Student: The target is a type 11 methyltransferase from Alphaproteobacteria: MATSPPTIFAPKRRNAVRQRMAALQGRPDAARYIADDMADDVLDRLSFLRHEPREALVVGDWTGTVPGGLRATGAQVEERDPALGTALLDEEAPYPGDDKFDFIASLGTLDTVNDLPGALVHLRRALADGGLMIASFPGAGSLPALRAIMFEADGERPSPRIHPQVDVRAGGQLLQRCGFADPVIDSHHIDVRFGSFERMIGDLREQGLTSCLARPGAPLGRTALARAQSAFDARRDADGKVTERFEILTLSGWAKPLRPPKF

The starting design is a 79-residue minibinder: MSKYYYVVIYSEEEGWWYLDVLEEDEDGELENIDSFEIDDEEVEELKDVEKALEFLKEFGEDLSEIKLISEEEYEKFIN

A model of the two together, with the target as the first chain:
């Protein structure tokens, strides 16, 4: 019997953090720029590749942008989410339908599964021959300012507060091992300028990007908060703002058919 | 829609008070989504929901409403 994969994330907290995002998104000015960027990028990539899905699965696009764009072209679209709505999906279990979809998009969720290779195998199995998968999520280059700030805030007892994240250099070999052809790994950055530490953290909560580690770090108290605010202030640029960076990693690959016999 | 609760608890093991933020899902299960160390002087103040919301906002958590539960109620959900 194989051992279980190591547990890095707590699945119930992962879902609760995502559900809180949905609740906070009820406010008209809630931050959504990560989700909007990823959804727009998927549609741009489909246009560039001239791939015209007819049977699509979209996982994790709570904005509705990718399903809406696909349906506008006549595609049949299934929408799933690990935590939101009624059509739930466990990304680490078999997907509904083998060899079914000519396009799968997975946005903002694969960076917090415990068994990423297993999740990718499930995605691959759901693709029909000639199908395309695009997955996007924050990558290891995200949040360098927050990492530095929280390191100073913890003082004498640093604790883990930031998720281990997928490194762009490992993604291509992973996709090949999971059965994808012609894998492409891209990254781009979103730089955001914050006027306060509290706004920076608020944007993370509003976008579901706070910790869901199985072994979370120590609770933040007022002393640590004051240190974080000081560390934030020390990083202000000439305009009085702190720039944070999100790295958006995009993985894509094709389902190529087996070489057919020729007669 | 998810509902939010909080509890103010003393940790015998750590020797400090903390505030846990909890989410109740549609099945009635509670899950801890944030924890904060609180000063001894704040313990009674933070049992006032309005003060708890102000506290949480200082840490960047801008939930619109939250409900205090007792430590006894919380123990039922984590067991």
């Amino acid at each position: 019997m194989a051992t279980s994969p190591p547990t890095i994330f707590a699945p119930k907290r992962r879902n609760a953090v995502r559900q809180r995002m949905a609740a906070l998104q009820g406010r008209p000015d809630a931050a959504r720029y990560i989700a909007d960027d990823m959804a727009d990028d998927v549609l741009d990539r489909l246009s560039f590749l001239r791939h015209e899905p007819r049977e699509a699965l979209v996982v994790g696009d709570w904005t509705g942008t990718v399903p809406g764009g696909l349906r506008a072209t006549g595609a049949q679209v299934e929408e799933r989410d690990p935590a939101l709505g009624t059509a739930l999906l466990d990304e680490e279990a078999p997907y509904p339908g083998d060899d079914k979809f000519d396009f799968i998009a997975s946005l903002g969720t694969l960076d917090t599964v415990n068994d990423l290779p297993g999740a990718l195998v499930h995605l691959r199995r759901a693709l029909a021959d000639g199908g395309l998968m695009i997955a996007s999520f924050p990558g290891a280059g995200s949040l360098p300012a927050l990492r530095a700030i929280m390191f100073e805030a913890d003082g004498e007892r640093p604790s883990p507060r930031i998720h281990p994240q997928v490194d762009v250099r490992a993604g291509g070999q992973l996709l090949q091992r999971c059965g994808f052809a012609d894998p492409v790994i891209d990254s781009h950055h979103i730089d955001v300028r914050f006027g306060s530490f509290e706004r920076m953290i608020g944007d993370l909560r509003e976008q579901g990007l706070t910790s869901c580690l199985a072994r979370p770090g120590a609770p933040l108290g007022r002393t640590a908060l004051a240190r974080a605010q000081s560390a934030f202030d020390a990083r202000r640029d000439a305009d009085g703002k702190v720039t944070e960076r999100f790295e958006i990693l995009t993985l894509s690959g094709w389902a190529k058919p087996l070489r057919p016999p020729k007669f | 829609m998810s509902k939010y609760y909080y509890v103010v608890i003393y940790s015998e093991e750590e020797g400090w008070w903390y505030l846990d933020v909890l989410e109740e899902d549609e099945d009635g299960e509670l899950e801890n989504i944030d924890s904060f160390e609180i000063d001894d002087e704040e313990v009674e103040e933070l049992k006032d929901v309005e003060k708890a919301l102000e506290f949480l906002k200082e840490f960047g958590e801008d939930l619109s409403e939250i409900k205090l539960i007792s430590e006894e109620e919380y123990e039922k959900f984590i067991n």

How does it sit?

Tutor: All structures and effects on binding here are a model's predictions, not measurements. The binder's third strand lies along an arginine-rich surface, hydrogen bonding backbone to backbone through Glu37 with target Leu220. Binder Asp34 and Glu61 form salt bridges with target Arg20 and Arg205, while binder Glu42 and Glu58 pair with target Arg222. The binder's Phe59 rests against the target's Leu220, Gly221, Arg222 and Leu225.

Student: Each round is compared with the best design so far, the reference. What comes of tryptophan in place of Tyr4, glutamate in place of Trp16 and tyrosine in place of Asp34?

Tutor: Together they score far below the reference, and no reliable pose emerges. Tyr4 originally leans on target Arg20, and Trp16 grazes target Arg157 and Pro219. Losing Asp34's salt bridges is a plausible cause, but the three swaps cannot be separated.

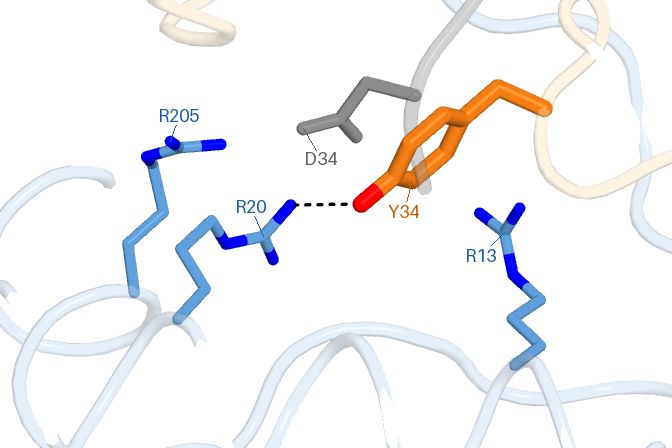
Tyrosine in place of Asp34 near target Arg13, Arg20 and Arg205, with the old side chain gray, the new one orange and target residues blue. In every panel, a dashed line is a polar contact in that particular model; the description keeps to bonds found in a majority of the models.

Student: And leucine in place of Glu42?

Tutor: Predicted binding is greatly reduced, and the model cannot place the binder with confidence. Glu42, in the first helix, lies against target Arg222 and pairs with its charge. Leucine cannot form that salt bridge, which suggests the pairing helps anchor the binder.

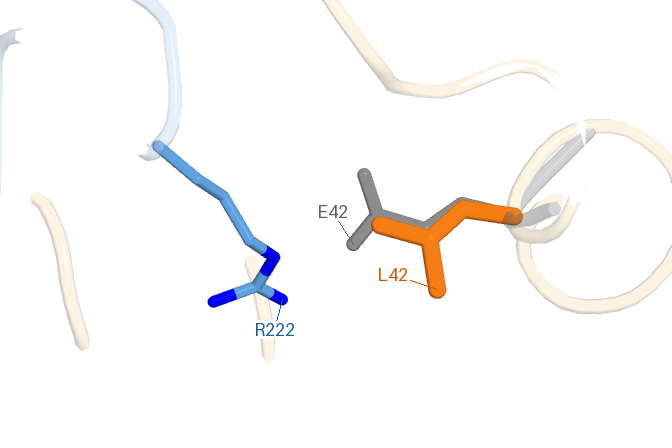
Leucine in place of Glu42, laid onto the earlier pose beside target Arg222.

Student: What about tyrosine in place of Trp16?

Tutor: It scores above the reference and is carried forward. On the second strand, tryptophan only brushes target Arg157 and Pro219, and tyrosine brushes just Pro219. A smaller ring may fit more easily, but the contacts don't explain the gain.

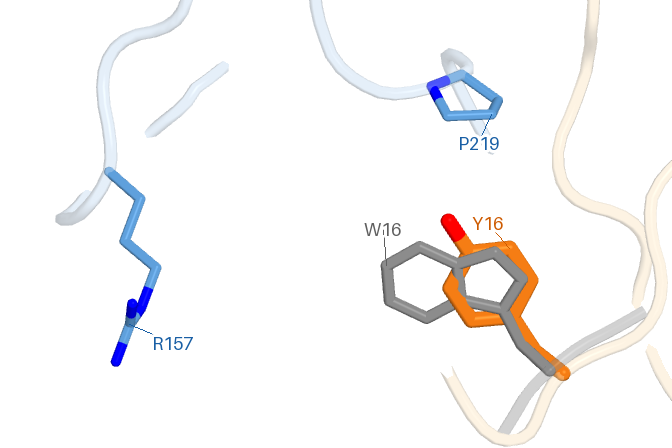
Tyrosine in place of Trp16, with target Arg157 and Pro219.

Student: Aspartate in place of Glu41?

Tutor: Predicted binding is essentially unchanged, so the reference stays. Neither side chain keeps in touch with the target from this spot in the first helix, and the charge is the same.

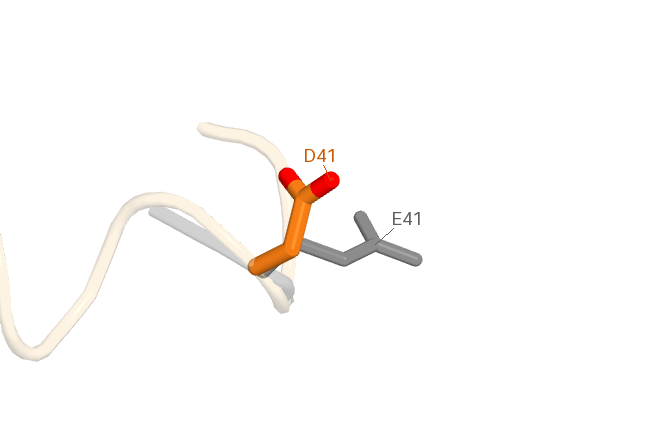
Aspartate in place of Glu41, with no target residue close enough to draw.

Student: How does glutamine in place of Glu23 fare?

Tutor: It scores about level and is not kept. Glu23, on the second strand, rests against target Ala16 and Gln19. The amide adds hydrogen bonds to Gln19 and the backbone of Ala16, while binder Leu63 loses touch with target Arg20. New hydrogen bonds may gain little when they merely replace bonds to water.

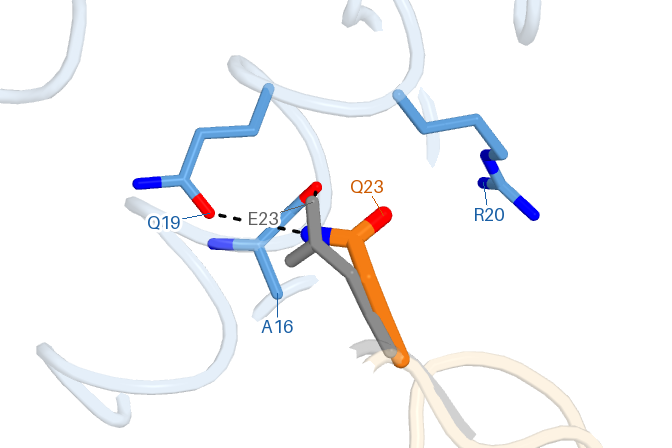
Glutamine in place of Glu23, with target Ala16, Gln19 and Arg20.

Student: And tyrosine in place of Glu23?

Tutor: Predicted binding is improved, making this the reference. The ring lies across target Ala16, Gln19 and now Arg20, and the tyrosine hydrogen bonds to Gln19's backbone. Binder Glu26 and Glu29 also engage target Gln19 and Lys12, respectively, although other contacts drop away, including binder Asp62's salt bridge with target Arg27. The ring probably covers this helix better than glutamate or glutamine can.

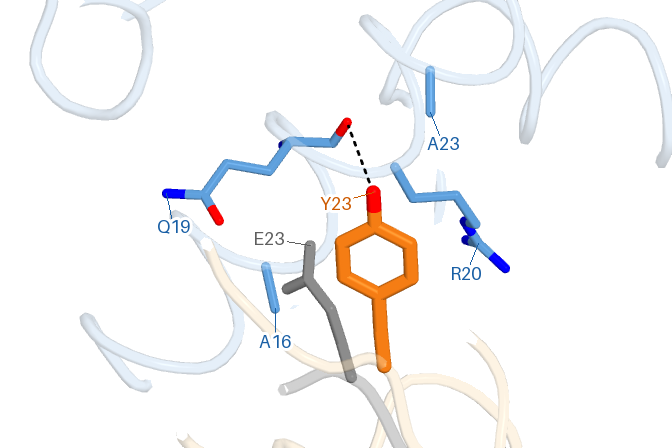
Tyrosine in place of Glu23, with target Ala16, Gln19, Arg20 and Ala23.

Student: What does aspartate in place of Gly60 do?

Tutor: It scores far below the reference. This loop glycine hydrogen bonds through its backbone to target Arg205. Aspartate keeps that bond and adds a salt bridge to Arg205 and a hydrogen bond to target Gly202's backbone. However, it also presses against target Glu198. Repulsion between the acids, or strain in a loop suited to glycine, may outweigh the additions.

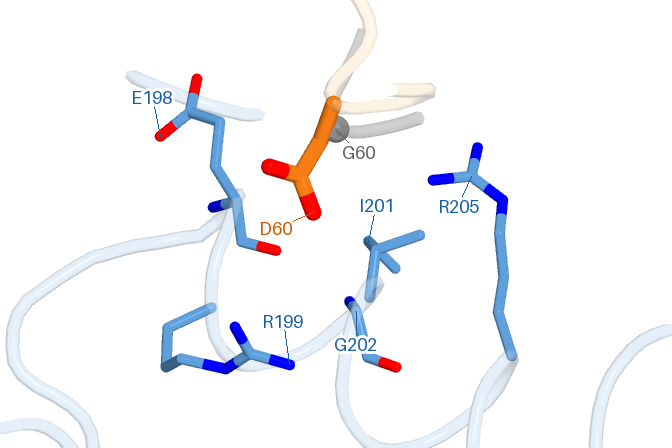
Aspartate in place of Gly60, with target Glu198, Arg199, Gly202 and Arg205.

Student: Leucine in place of Glu58?

Tutor: Predicted binding is about unchanged, and the swap is set aside. The second helix gives up its salt bridge with target Arg222 for glancing contacts with target Glu198, Arg222, Leu225 and Gln229. This bridge seems more dispensable than the one from binder Glu42.

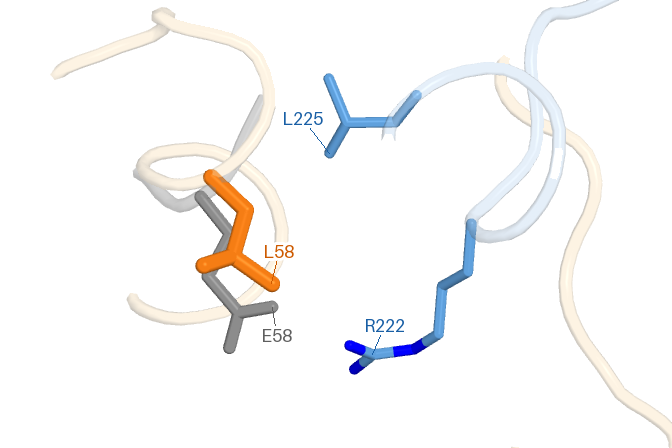
Leucine in place of Glu58, with target Arg222 and Leu225.

Student: What about lysine in place of Tyr16, asparagine in place of Asp25 and tyrosine in place of Phe36?

Tutor: The trio scores above the reference and replaces it. Lys16 gives up the tyrosine's contact with target Pro219, which binder Tyr18 and Ser35 now touch. Asn25, like the aspartate, only skims target Gln19. On the third strand, Phe36 makes just faint contacts, whereas Tyr36 hydrogen bonds to target Arg205. That bond is an appealing explanation, but no swap can be credited alone.

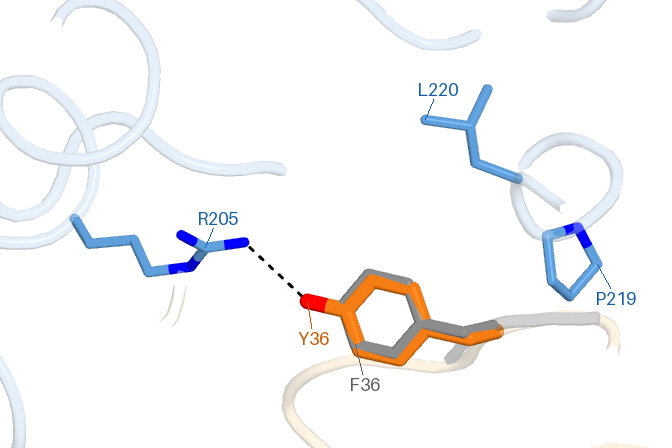
Tyrosine in place of Phe36, with target Arg205, Pro219 and Leu220.

Student: On this reference, how does aspartate in place of Gly60 fare?

Tutor: Predicted binding is reduced, so glycine stays. Aspartate again keeps the backbone bond to target Arg205 and meets target Glu198, but now pairs with target Arg199. Meanwhile binder Glu61 loses its salt bridge with Arg205. In both settings, the loop seems to accommodate this side chain poorly.

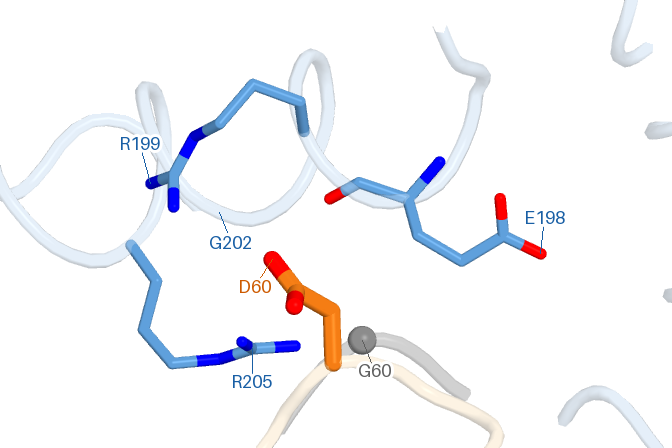
Aspartate in place of Gly60, with target Glu198, Arg199, Gly202 and Arg205.

Student: And leucine in place of Glu58 here?

Tutor: It scores roughly level again and is not adopted. Light touches on target Glu198, Arg222 and Leu225 replace the salt bridge, and binder Phe59 slips off Arg222. Binder Glu42 still pairs with that arginine, perhaps cushioning the loss.

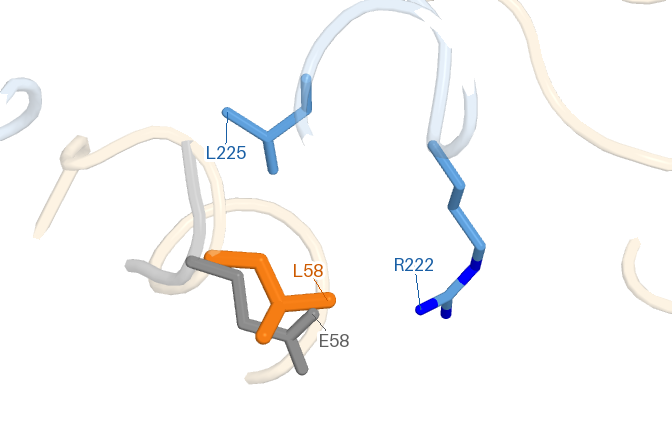
Leucine in place of Glu58, beside target Arg222 and Leu225.

Student: Asparagine in place of Asp62?

Tutor: That scores below the reference. The loop's Asp62 makes a backbone hydrogen bond to target Arg27, while asparagine holds no lasting contact. The negative charge may help keep the loop near that arginine even without a direct salt bridge.

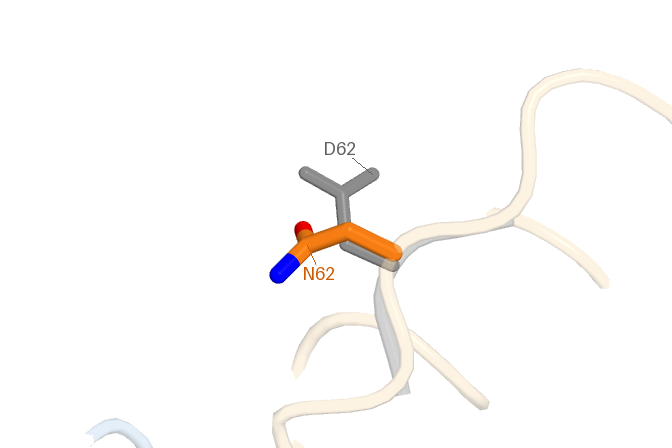
Asparagine in place of Asp62, with no target residue close enough to draw.

Student: What happens with aspartate in place of Ser64?

Tutor: Predicted binding is much the same, and serine remains. Neither residue engages the target steadily from this part of the loop. Adding an acid apparently achieves little without a partner in reach.

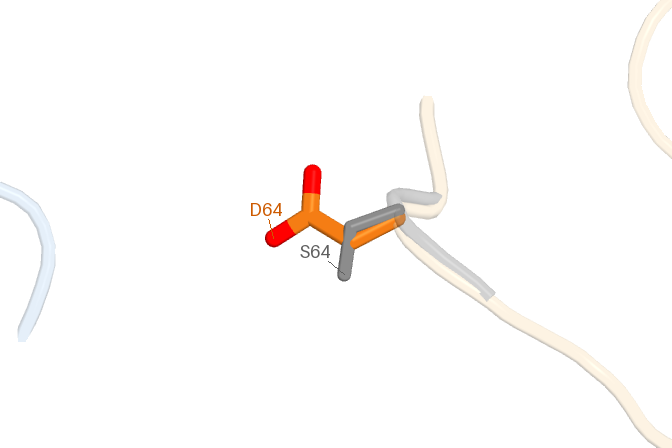
Aspartate in place of Ser64, with no target residue near enough to show.

Student: How about histidine in place of Asn32, tryptophan in place of Tyr36 and valine in place of Glu37?

Tutor: Predicted binding is sharply reduced. His32 and Val37 preserve the third strand's backbone bonds to target Arg13 and Leu220, and valine adds contact with target Pro219 and Leu220. Trp36 settles against Leu220 but loses the hydrogen bond to target Arg205, and binder Glu61's bridge to that arginine goes too. Weaker pairing with Arg205 could be responsible, though the blame cannot be divided.

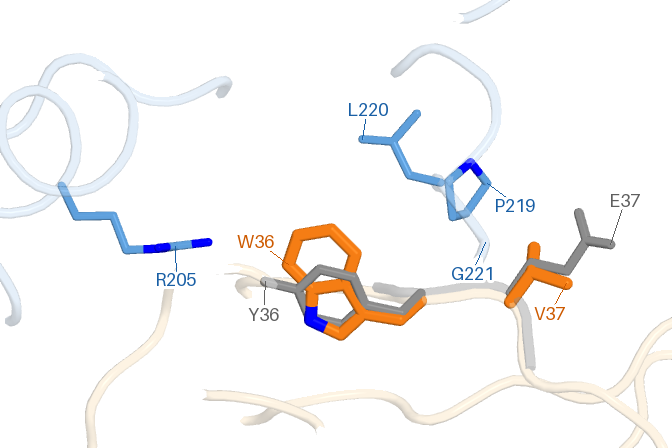
Valine in place of Glu37 and tryptophan in place of Tyr36, with target Arg205, Pro219, Leu220 and Gly221.

Student: Alanine in place of Val7?

Tutor: It scores on a par with the reference, which stands. This first-strand position has no steady contact with the target either way, and the fold seems to tolerate the smaller side chain.

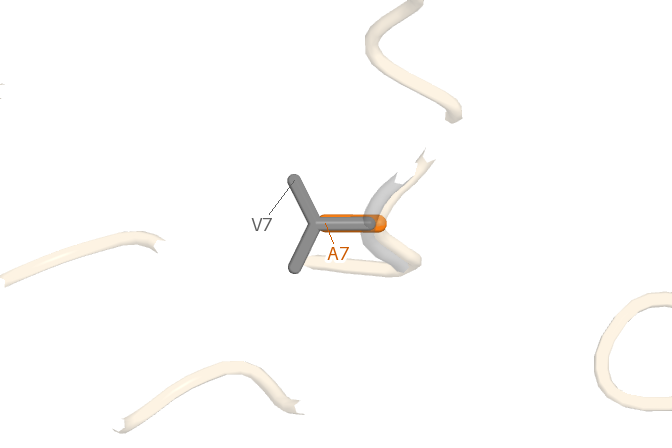
Alanine in place of Val7, with no target residue close enough to draw.

Student: And aspartate in place of Glu31, alanine in place of Phe59 and glutamate in place of Asp62?

Tutor: This combination scores far below the reference. Asp31 keeps the contacts with target Lys12 and Ala16. Ala59 retains only target Leu225, losing Leu220, Gly221, Arg222 and the backbone bond to Arg205. Glu62 merely grazes target Arg27, without the hydrogen bond. Removing the phenyl ring looks the likeliest cause, but it is not tested alone.

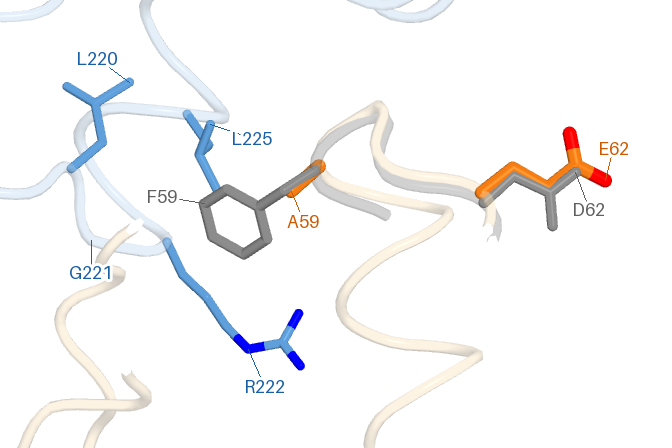
Alanine in place of Phe59 and glutamate in place of Asp62, with target Leu220, Gly221, Arg222 and Leu225.

Student: Which design is best overall?

Tutor: The one with lysine in place of Trp16, tyrosine in place of Glu23, asparagine in place of Asp25 and tyrosine in place of Phe36. It scores far above the start, with a confidently predicted interface.

Its sequence is: MSKYYYVVIYSEEEGKWYLDVLYENEDGELENIDSYEIDDEEVEELKDVEKALEFLKEFGEDLSEIKLISEEEYEKFIN

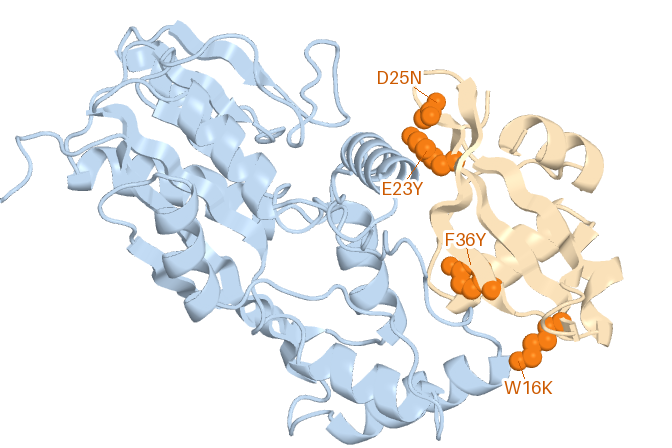
The whole final complex, with the target pale blue, the binder pale orange and side chains that differ from the start as orange spheres.

Student: So what does this target want from a binder?

Tutor: The predictions favor acids placed to meet its arginines: binder Glu42 at target Arg222, Asp34 and Glu61 at target Arg20 and Arg205, and Asp62 near target Arg27. They favor a ring at binder position 23, where tyrosine covers target Gln19 and Arg20. With less direct evidence, they support binder Tyr36 bonding to target Arg205 and Phe59 spanning the patch around target Leu220 and Leu225. The third strand's backbone bonds to target Arg13 and Leu220 are worth keeping, though not sufficient alone.

Binder positions 7, 41, 58 and 64 tolerate the swaps tried. The predictions argue against removing the charge at 42 or 62, and against aspartate in place of Gly60, however attractive its extra contacts look.